Nanobody variants against a Lactobacillaceae phage killer protein

The target is a phage killer protein from Lactobacillaceae, or possibly one domain of it, with this sequence: MNYLTEEEIMEINRQIIQYAGEGMIQVLDPNGLNSIVEAPQQTFFGREAYPTVWLKAAYYLQKLTKKHVFADGNKRTALEATKVFLLLNNINVKFHGIEAGQMVLDVTNSPDSEEVMLKVARYLKNHQIKNKSE

The binder is a 121-residue nanobody, which starts as: EVQLVESGGGLVQPGGSLRLSCAASGFTGQIRVMAWYRQAPGKGRELVAGIVLIIRSKYADSVKGRFTISRDNAKNTLYLQMNSLRPEDTAVYYCAASEEMGLREELFEHWGQGTLVTVSS

This is the structural model for those sequences.
Amino acid sequence: MNYLTEEEIMEINRQIIQYAGEGMIQVLDPNGLNSIVEAPQQTFFGREAYPTVWLKAAYYLQKLTKKHVFADGNKRTALEATKVFLLLNNINVKFHGIEAGQMVLDVTNSPDSEEVMLKVARYLKNHQIKNKSE
Amino acid sequence: EVQLVESGGGLVQPGGSLRLSCAASGFTGQIRVMAWYRQAPGKGRELVAGIVLIIRSKYADSVKGRFTISRDNAKNTLYLQMNSLRPEDTAVYYCAASEEMGLREELFEHWGQGTLVTVSS
Repeated sequence: MNYLTEEEIMEINRQIIQYAGEGMIQVLDPNGLNSIVEAPQQTFFGREAYPTVWLKAAYYLQKLTKKHVFADGNKRTALEATKVFLLLNNINVKFHGIEAGQMVLDVTNSPDSEEVMLKVARYLKNHQIKNKSE
Repeated sequence: EVQLVESGGGLVQPGGSLRLSCAASGFTGQIRVMAWYRQAPGKGRELVAGIVLIIRSKYADSVKGRFTISRDNAKNTLYLQMNSLRPEDTAVYYCAASEEMGLREELFEHWGQGTLVTVSS
């Protein structure tokens, strides 16, 4: 399993703000960023806290969307980071534009809960671009 | 109009080096993925190396440790440094780019014309 690092998520945010040409490149909650990076990797008594690639991806998306780690671009960073994580684990997903934006808004307007995370995980899995032999 | 223009191909002896360049222009959105593919005569096109938002690179097993992909965001230029070249690296090398996040060949919207690399003594 290939996980995101703090430096990679920060670089994703920097590129988003730089490309937009507006906004502040600043980490407001460094401890929150560290927690987001560490939690998908955690185990308890030999069990993973987030046992599927989809729950791990949903964790990144939901927490980066809701915890306001960055001064600007949190929603866009959450979406891009989640796609990068999946791609690094050989999973291509097809969601973009208005549909992706609406999903991130729904997460923003929902509780920061496990139920929402399971829905996000299911959404991401359903948008996987399948391999030809599988 | 989107254009990808490769350069740097040529004839080189085994063990030699080449540096390929791909100049990208005409994109209205952010380029999220760039890659080098190659096609030897009579064979299918295969991924050589890809770079995702300039933060992570992926390589075909056959080129790991010999080739290095990099991207200059300021110039919108993709590079492939090819070292320790072998005759089996002989192919037309293509630059590909996408505004979408993916590395599968069918997901790339834009392709260059290709540049020929010949490795022969």

The site is mostly helical. One stretch of the target presents Glu8, Glu11, Ile12, Gln15 and Tyr19, and another presents Glu80, Lys83, Val84, Leu87 and Leu88. Loops contribute Asn90, Asn92 and residues near both ends of the chain. In the starting design, the binder's CDR1 meets target Tyr19 and Glu80, CDR2 spans both helical stretches, and CDR3 covers the second stretch and reaches into the loops.

Residues are numbered sequentially along each chain, not by an antibody scheme. All structures and changes in binding described here are computational predictions, not experimental observations.

The first variant carries Q30M in CDR1, and its complex with the target is predicted to be more stable than that of the starting design. Glutamine and methionine both pack against target Tyr19 and make a backbone hydrogen bond to it. Since the contacts are the same, the gain may come from laying a less polar side chain against the aromatic ring. Q30M is carried forward.

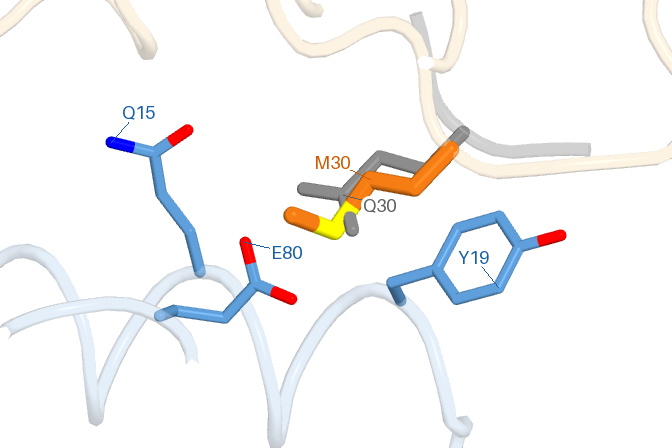
Q30M, with the old side chain in gray, the new one in orange, and target Gln15, Tyr19 and Glu80 in blue. The close-ups each come from a single predicted structure, whose polar contacts are dashed; the text goes by what most predictions agree on, which may be fewer bonds.

L103T, in CDR3, sends predicted binding far below that of the best design so far. Leucine rests against target Leu87, and threonine keeps that contact while adding a backbone hydrogen bond to target Asn92. The smaller, more polar side chain probably covers Leu87 less well, a cost the added bond does not repay. The binder keeps Leu103.

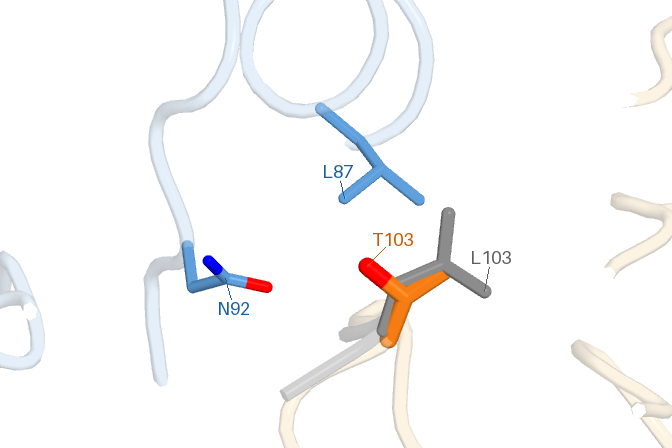
L103T beside target Leu87 and Asn92.

L107K, also in CDR3, leaves the modelled hold on the target looser. Leucine lies against target Asn92 and Ile129, whereas lysine finds no lasting partner. Binder Leu103 and Arg104 also lose their packing on target Leu87 and Asn92 respectively, and packing on target Gln15 passes from binder Ile54 to Leu53. The disturbance seems to spread beyond the substituted position, and the variant is dropped.

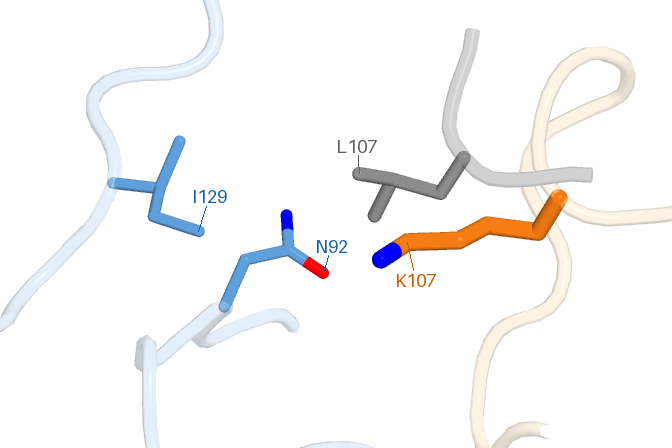
L107K with target Asn92 and Ile129.

The predicted affinity conferred by E100D in CDR3 about equals that of the best design so far. Glutamate only grazes target Lys94, while the shorter aspartate forms a salt bridge with target Lys83. Surface salt bridges often give little net benefit because both charges must shed water, which may be the case here. Glu100 stays in the binder.

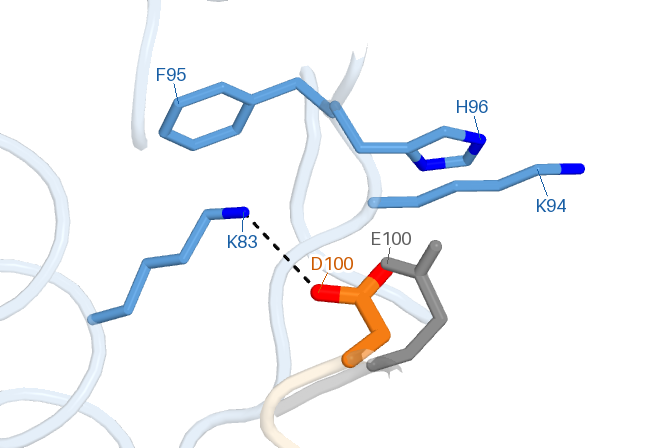
E100D with target Lys83, Lys94, Phe95 and His96.

With G29F in CDR1 and L103M in CDR3 both in place, predicted binding falls. Binder position 29 goes from a glancing contact with target Tyr19 to a backbone hydrogen bond with it, and framework Asn73 gains a hydrogen bond to target Gln15. Binder Met103 makes a backbone hydrogen bond to target Asn92 but gives up the packing on Leu87. That lost nonpolar contact is a plausible cause, though neither substitution is tested alone. Neither is kept.

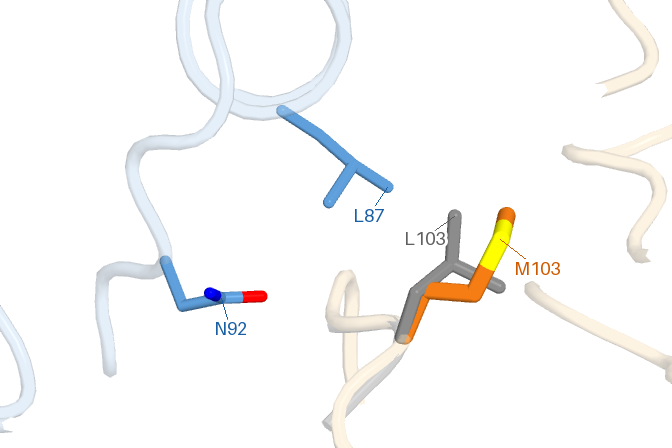
L103M with target Leu87 and Asn92.

With M30Y, the binder is expected to hold the target less firmly. Tyrosine preserves methionine's packing and backbone hydrogen bond with target Tyr19 and adds a hydrogen bond to target Gln15, so the contacts do not explain the decline. A rigid ring may fit this spot less comfortably than a flexible chain. The binder retains Met30.

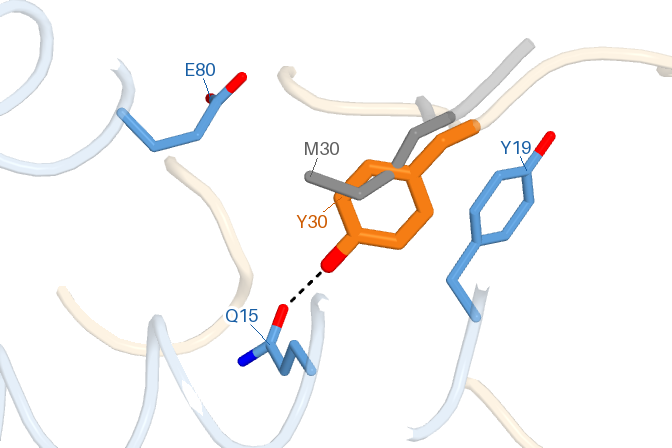
M30Y among target Gln15, Tyr19 and Glu80.

If the binder acquires R32N in CDR1, the complex is predicted to be far less stable. Arginine packs against target Glu80 and forms a salt bridge with it. With asparagine, the binder cannot be placed reliably, so no new contacts can be described. Asparagine has neither the charge nor the reach of arginine, which suggests that this pairing is an anchor. The substitution is rejected.

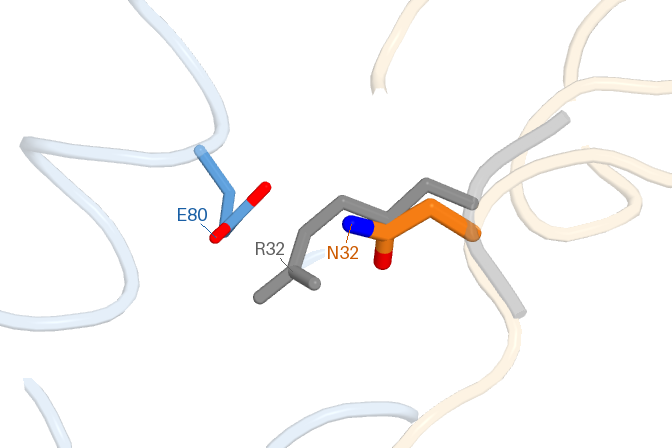
R32N and target Glu80.

L107R brings computed binding down relative to the best design so far. Like lysine, arginine loses leucine's packing on target Asn92 and Ile129 and settles on nothing in its place. Both results suggest that a long, positively charged side chain is unwelcome here, perhaps because this end of the target has lysines of its own, including Lys130. The variant is set aside.

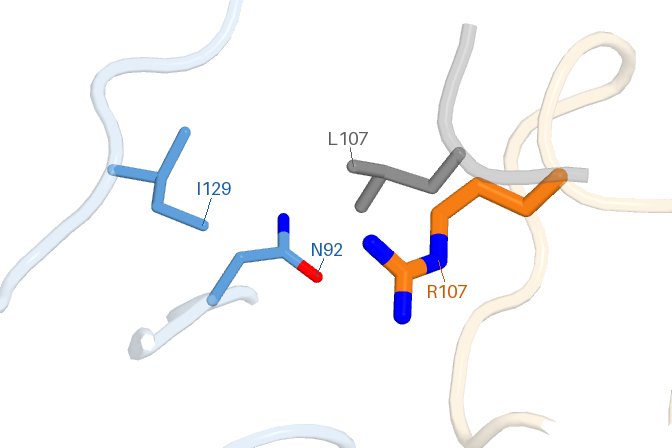
L107R with target Asn92 and Ile129.

L53I, in CDR2, loosens the predicted hold on the target. Isoleucine keeps the backbone hydrogen bond to target Gln15 and also packs against that residue. However, binder Ile54 loses its own packing on Gln15, and binder Leu107 comes away from target Asn92. Branching next to the backbone may win one contact at a neighbour's expense. The binder keeps Leu53.

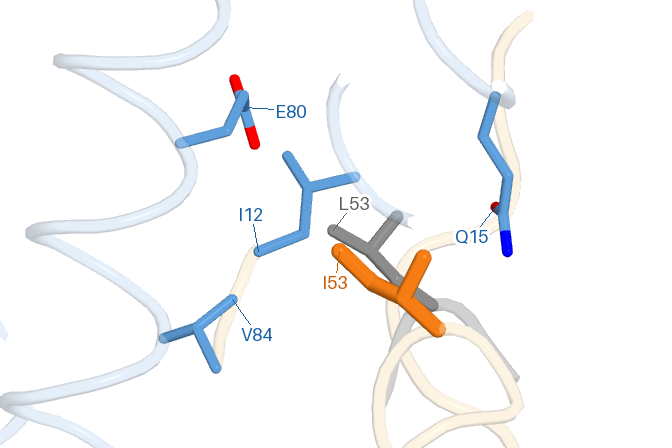
L53I with target Ile12, Gln15, Glu80 and Val84.

The affinity computed for L103P trails that of the best design so far by a wide margin. Leucine sits against target Leu87, but the proline variant yields no trustworthy bound arrangement. Proline both shortens the side chain's reach and restricts the backbone, so it may distort CDR3 as well as uncover Leu87. It is not adopted.

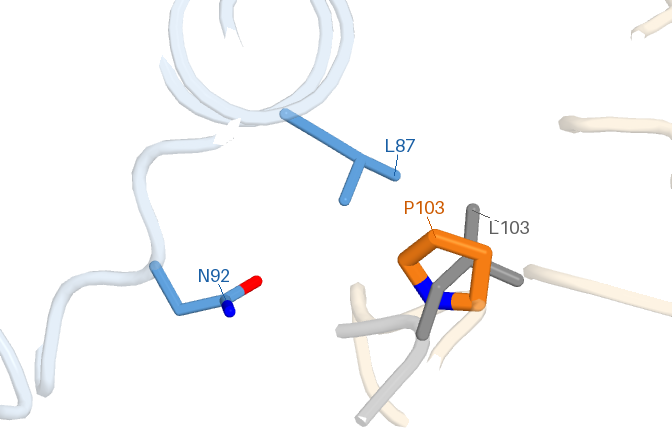
L103P with target Leu87 and Asn92.

With M101Y in place in CDR3, predicted binding rises sharply. Methionine packs against target Lys83, Val84 and Leu87. Tyrosine keeps all of these and extends to Glu80, with both packing and a hydrogen bond. The likely advantage is that the ring covers the nonpolar face of the helix while the hydroxyl can pair with the acid at its edge.

The surrounding contacts adjust. Binder Arg32 stops packing on target Glu80, binder Leu53 loses its backbone hydrogen bond to target Gln15, and binder Ile54 moves from target Gln15 to Glu11. M101Y joins Q30M in the best design so far.

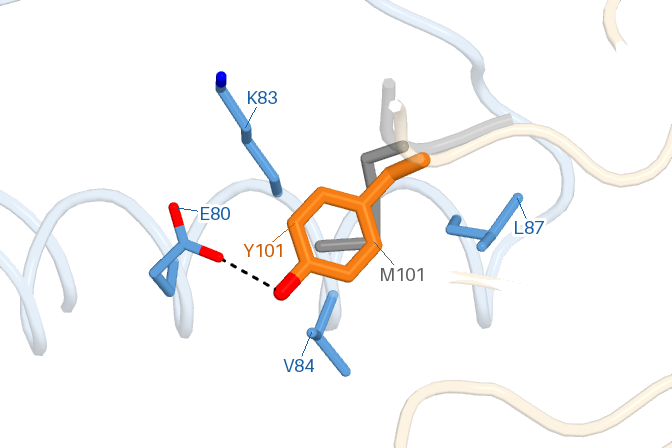
M101Y with target Glu80, Lys83, Val84 and Leu87.

With I55K in CDR2, the modelled binder holds the target much less firmly. Isoleucine fits against target Glu8, Glu11 and Ile12, but lysine makes no persistent contact despite the nearby acids. The whole binder shifts: its Met30 picks up target Gln15, Ile16 and Glu80, its Thr28 loses a backbone hydrogen bond to target Tyr19, and its Val52 leaves target Val84 and Leu87. This spot appears to need nonpolar packing more than a complementary charge, and isoleucine stays.

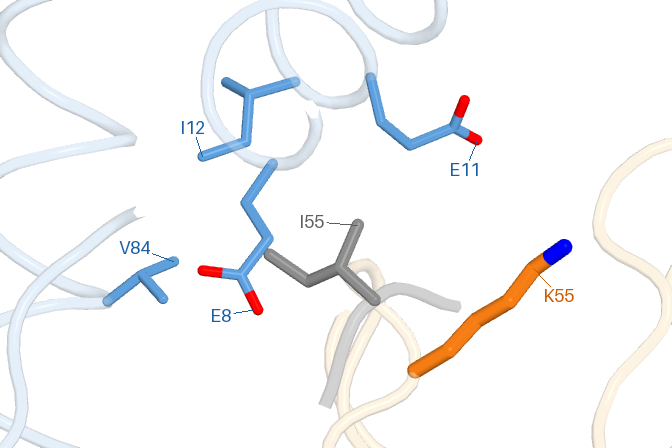
I55K with target Glu8, Glu11, Ile12 and Val84.

Assuming the binder acquires both I54S in CDR2 and L103Y in CDR3, the complex is expected to be about as stable as before. Serine trades packing on target Glu11 for a hydrogen bond to Gln15. Binder Leu103 by now only brushes target Leu87 and Asn92, and tyrosine likewise brushes Leu87. Hydrogen bonds from binder Lys58 to target Asn90 and from binder Arg104 to the backbone of target Lys130 disappear, as does the packing of binder Leu107 on target Asn92, with no evident net cost. The pair is not carried forward.

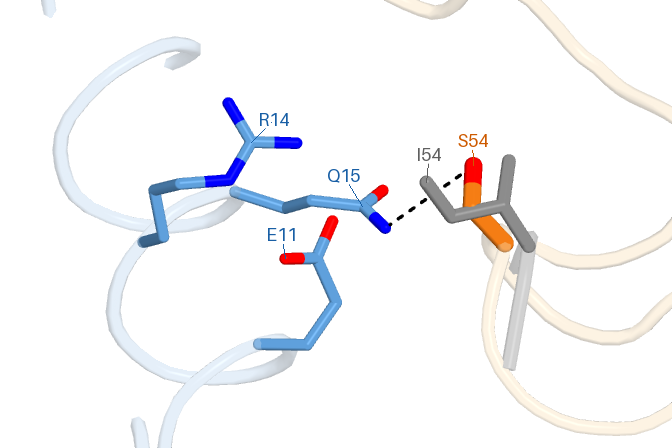
I54S from the paired variant, with target Glu11, Arg14 and Gln15.

I54S alone leaves predicted binding flat against the best design so far. The packing on target Glu11 goes, and serine makes only light contact with Gln15. Meanwhile, binder Arg104 gains a hydrogen bond to the backbone of target Ile129, and binder Leu107 packs on that same residue. The isoleucine side chain seems dispensable, but with nothing gained it remains.

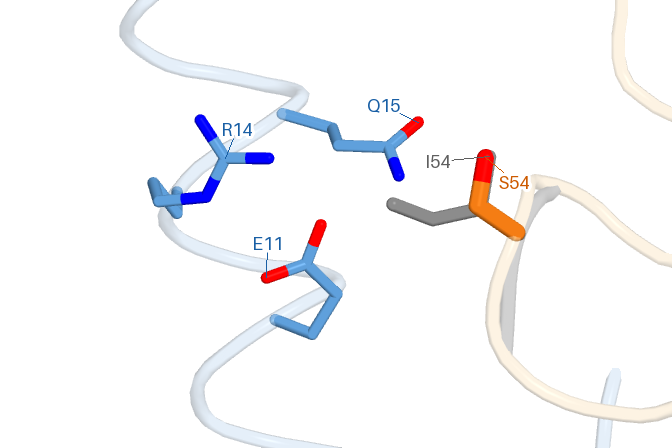
I54S as a single substitution, with target Glu11, Arg14 and Gln15.

L103Y alone leaves the computed hold on the target about as it was. Tyrosine turns a marginal contact with target Leu87 into packing, while binder Lys58 and Leu107 lose their contacts with target Asn90 and Asn92 respectively. A large ring is thus tolerated where threonine and proline are not, although those are tested before M101Y. The two single variants also indicate that the neutral pair hides no opposing effects. The binder keeps Leu103.

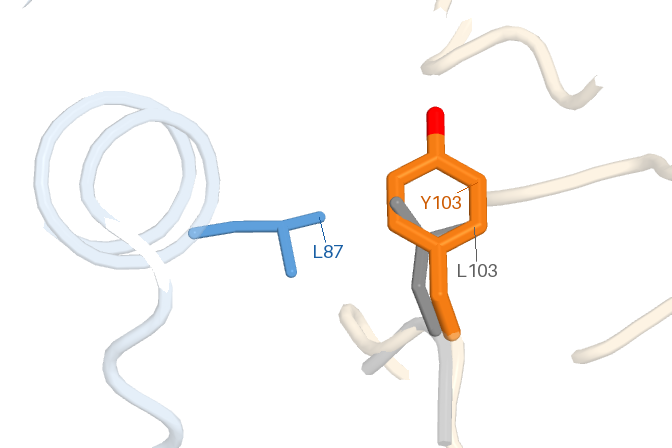
L103Y beside target Leu87.

The predicted affinity with M30I trails that of the best design so far. Both side chains lie against target Tyr19, so the contacts offer no explanation. Methionine ranks above glutamine, tyrosine and isoleucine here, which points to a preference for a side chain that is nonpolar, unbranched and flexible. It is retained.

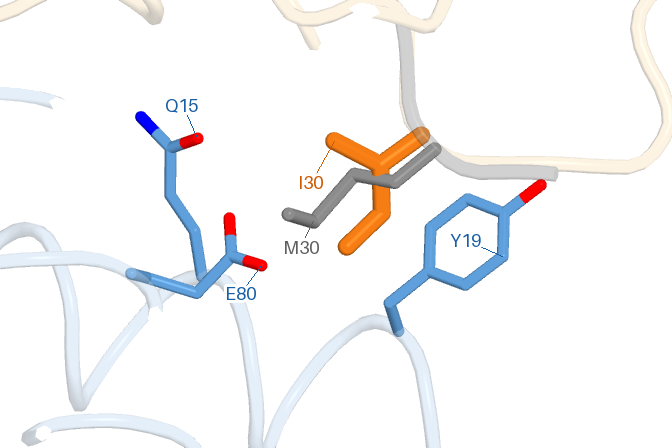
M30I with target Gln15, Tyr19 and Glu80.

With I55L in place, modelled binding falls. Leucine meets target Glu8, Glu11 and Ile12 just as isoleucine does, although binder Lys58 loses its hydrogen bond to target Asn90. That bond also vanishes in neutral variants, so it is unlikely to be the whole reason. The exact shape of isoleucine probably matters, and the substitution is dropped.

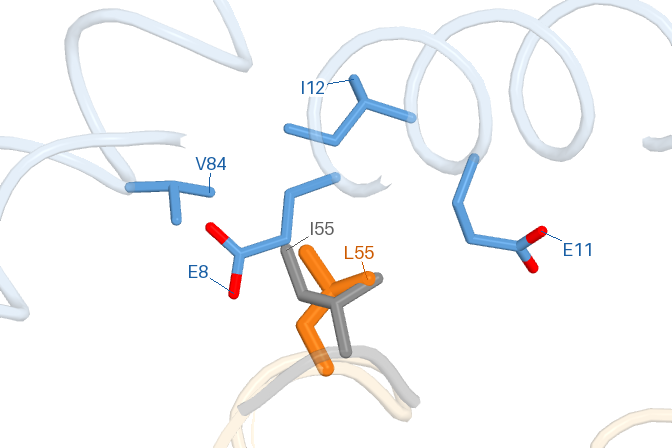
I55L with target Glu8, Glu11, Ile12 and Val84.

With V52I in CDR2 and L107D in CDR3, the binder is predicted to hold the target more firmly. Isoleucine packs on target Val84 and Leu87 as valine does, and its extra carbon may fill the space more closely. Aspartate only skims target Asn92, where leucine packs, but a negative charge could suit a position where lysine and arginine fare poorly. Neither substitution is tested alone, so the gain belongs to the pair, and both are kept.

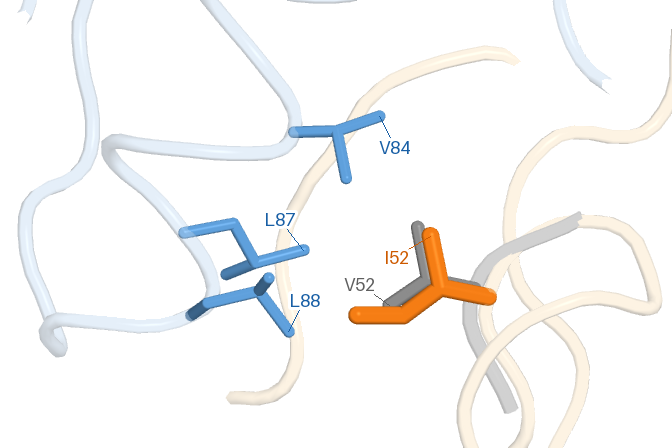
V52I with target Val84, Leu87 and Leu88.

The best design overall combines Q30M, V52I, M101Y and L107D. It is predicted to bind far better than the starting design, and its interface is modelled with confidence. Its sequence is: EVQLVESGGGLVQPGGSLRLSCAASGFTGMIRVMAWYRQAPGKGRELVAGIILIIRSKYADSVKGRFTISRDNAKNTLYLQMNSLRPEDTAVYYCAASEEYGLREEDFEHWGQGTLVTVSS

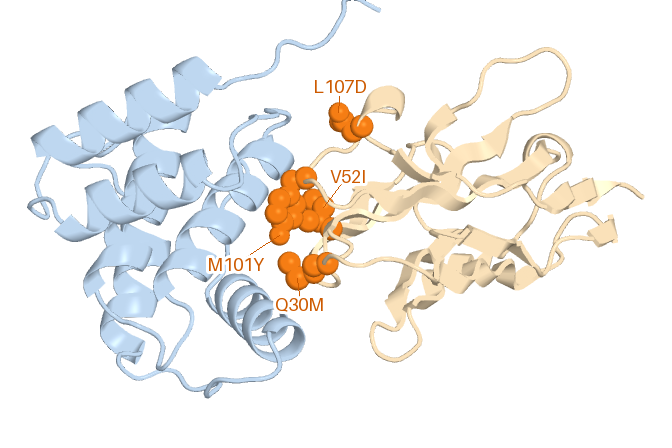
The whole final complex, with the target in pale blue, the binder in pale orange, and the side chains that differ from the start as orange spheres.

The predictions favor a binder that covers target Val84 and Leu87 with nonpolar side chains and gives target Glu80 polar partners. Tyrosine at binder position 101 does both, supported by a salt bridge from Arg32 and packing from Ile52. On the other helical stretch, they favor isoleucine at binder position 55 against target Glu8, Glu11 and Ile12, and a flexible methionine at binder position 30 against target Tyr19. Binder Arg56 pairs with target Glu8, and binder Arg104 with target Asn131, though no variant tests their importance.

There is more latitude at binder position 54, which accepts isoleucine or serine, at 100, which accepts either acid, and at 103, which accepts leucine or tyrosine. Aspartate is compatible with position 107, at least alongside Ile52. The predictions argue against lysine or leucine at 55, asparagine at 32, threonine or proline at 103, positive charge at 107, isoleucine at 53, and tyrosine or isoleucine at 30. An added hydrogen bond or salt bridge is not enough to improve predicted binding, and the side chain that makes it seems to need a good fit against the helices as well.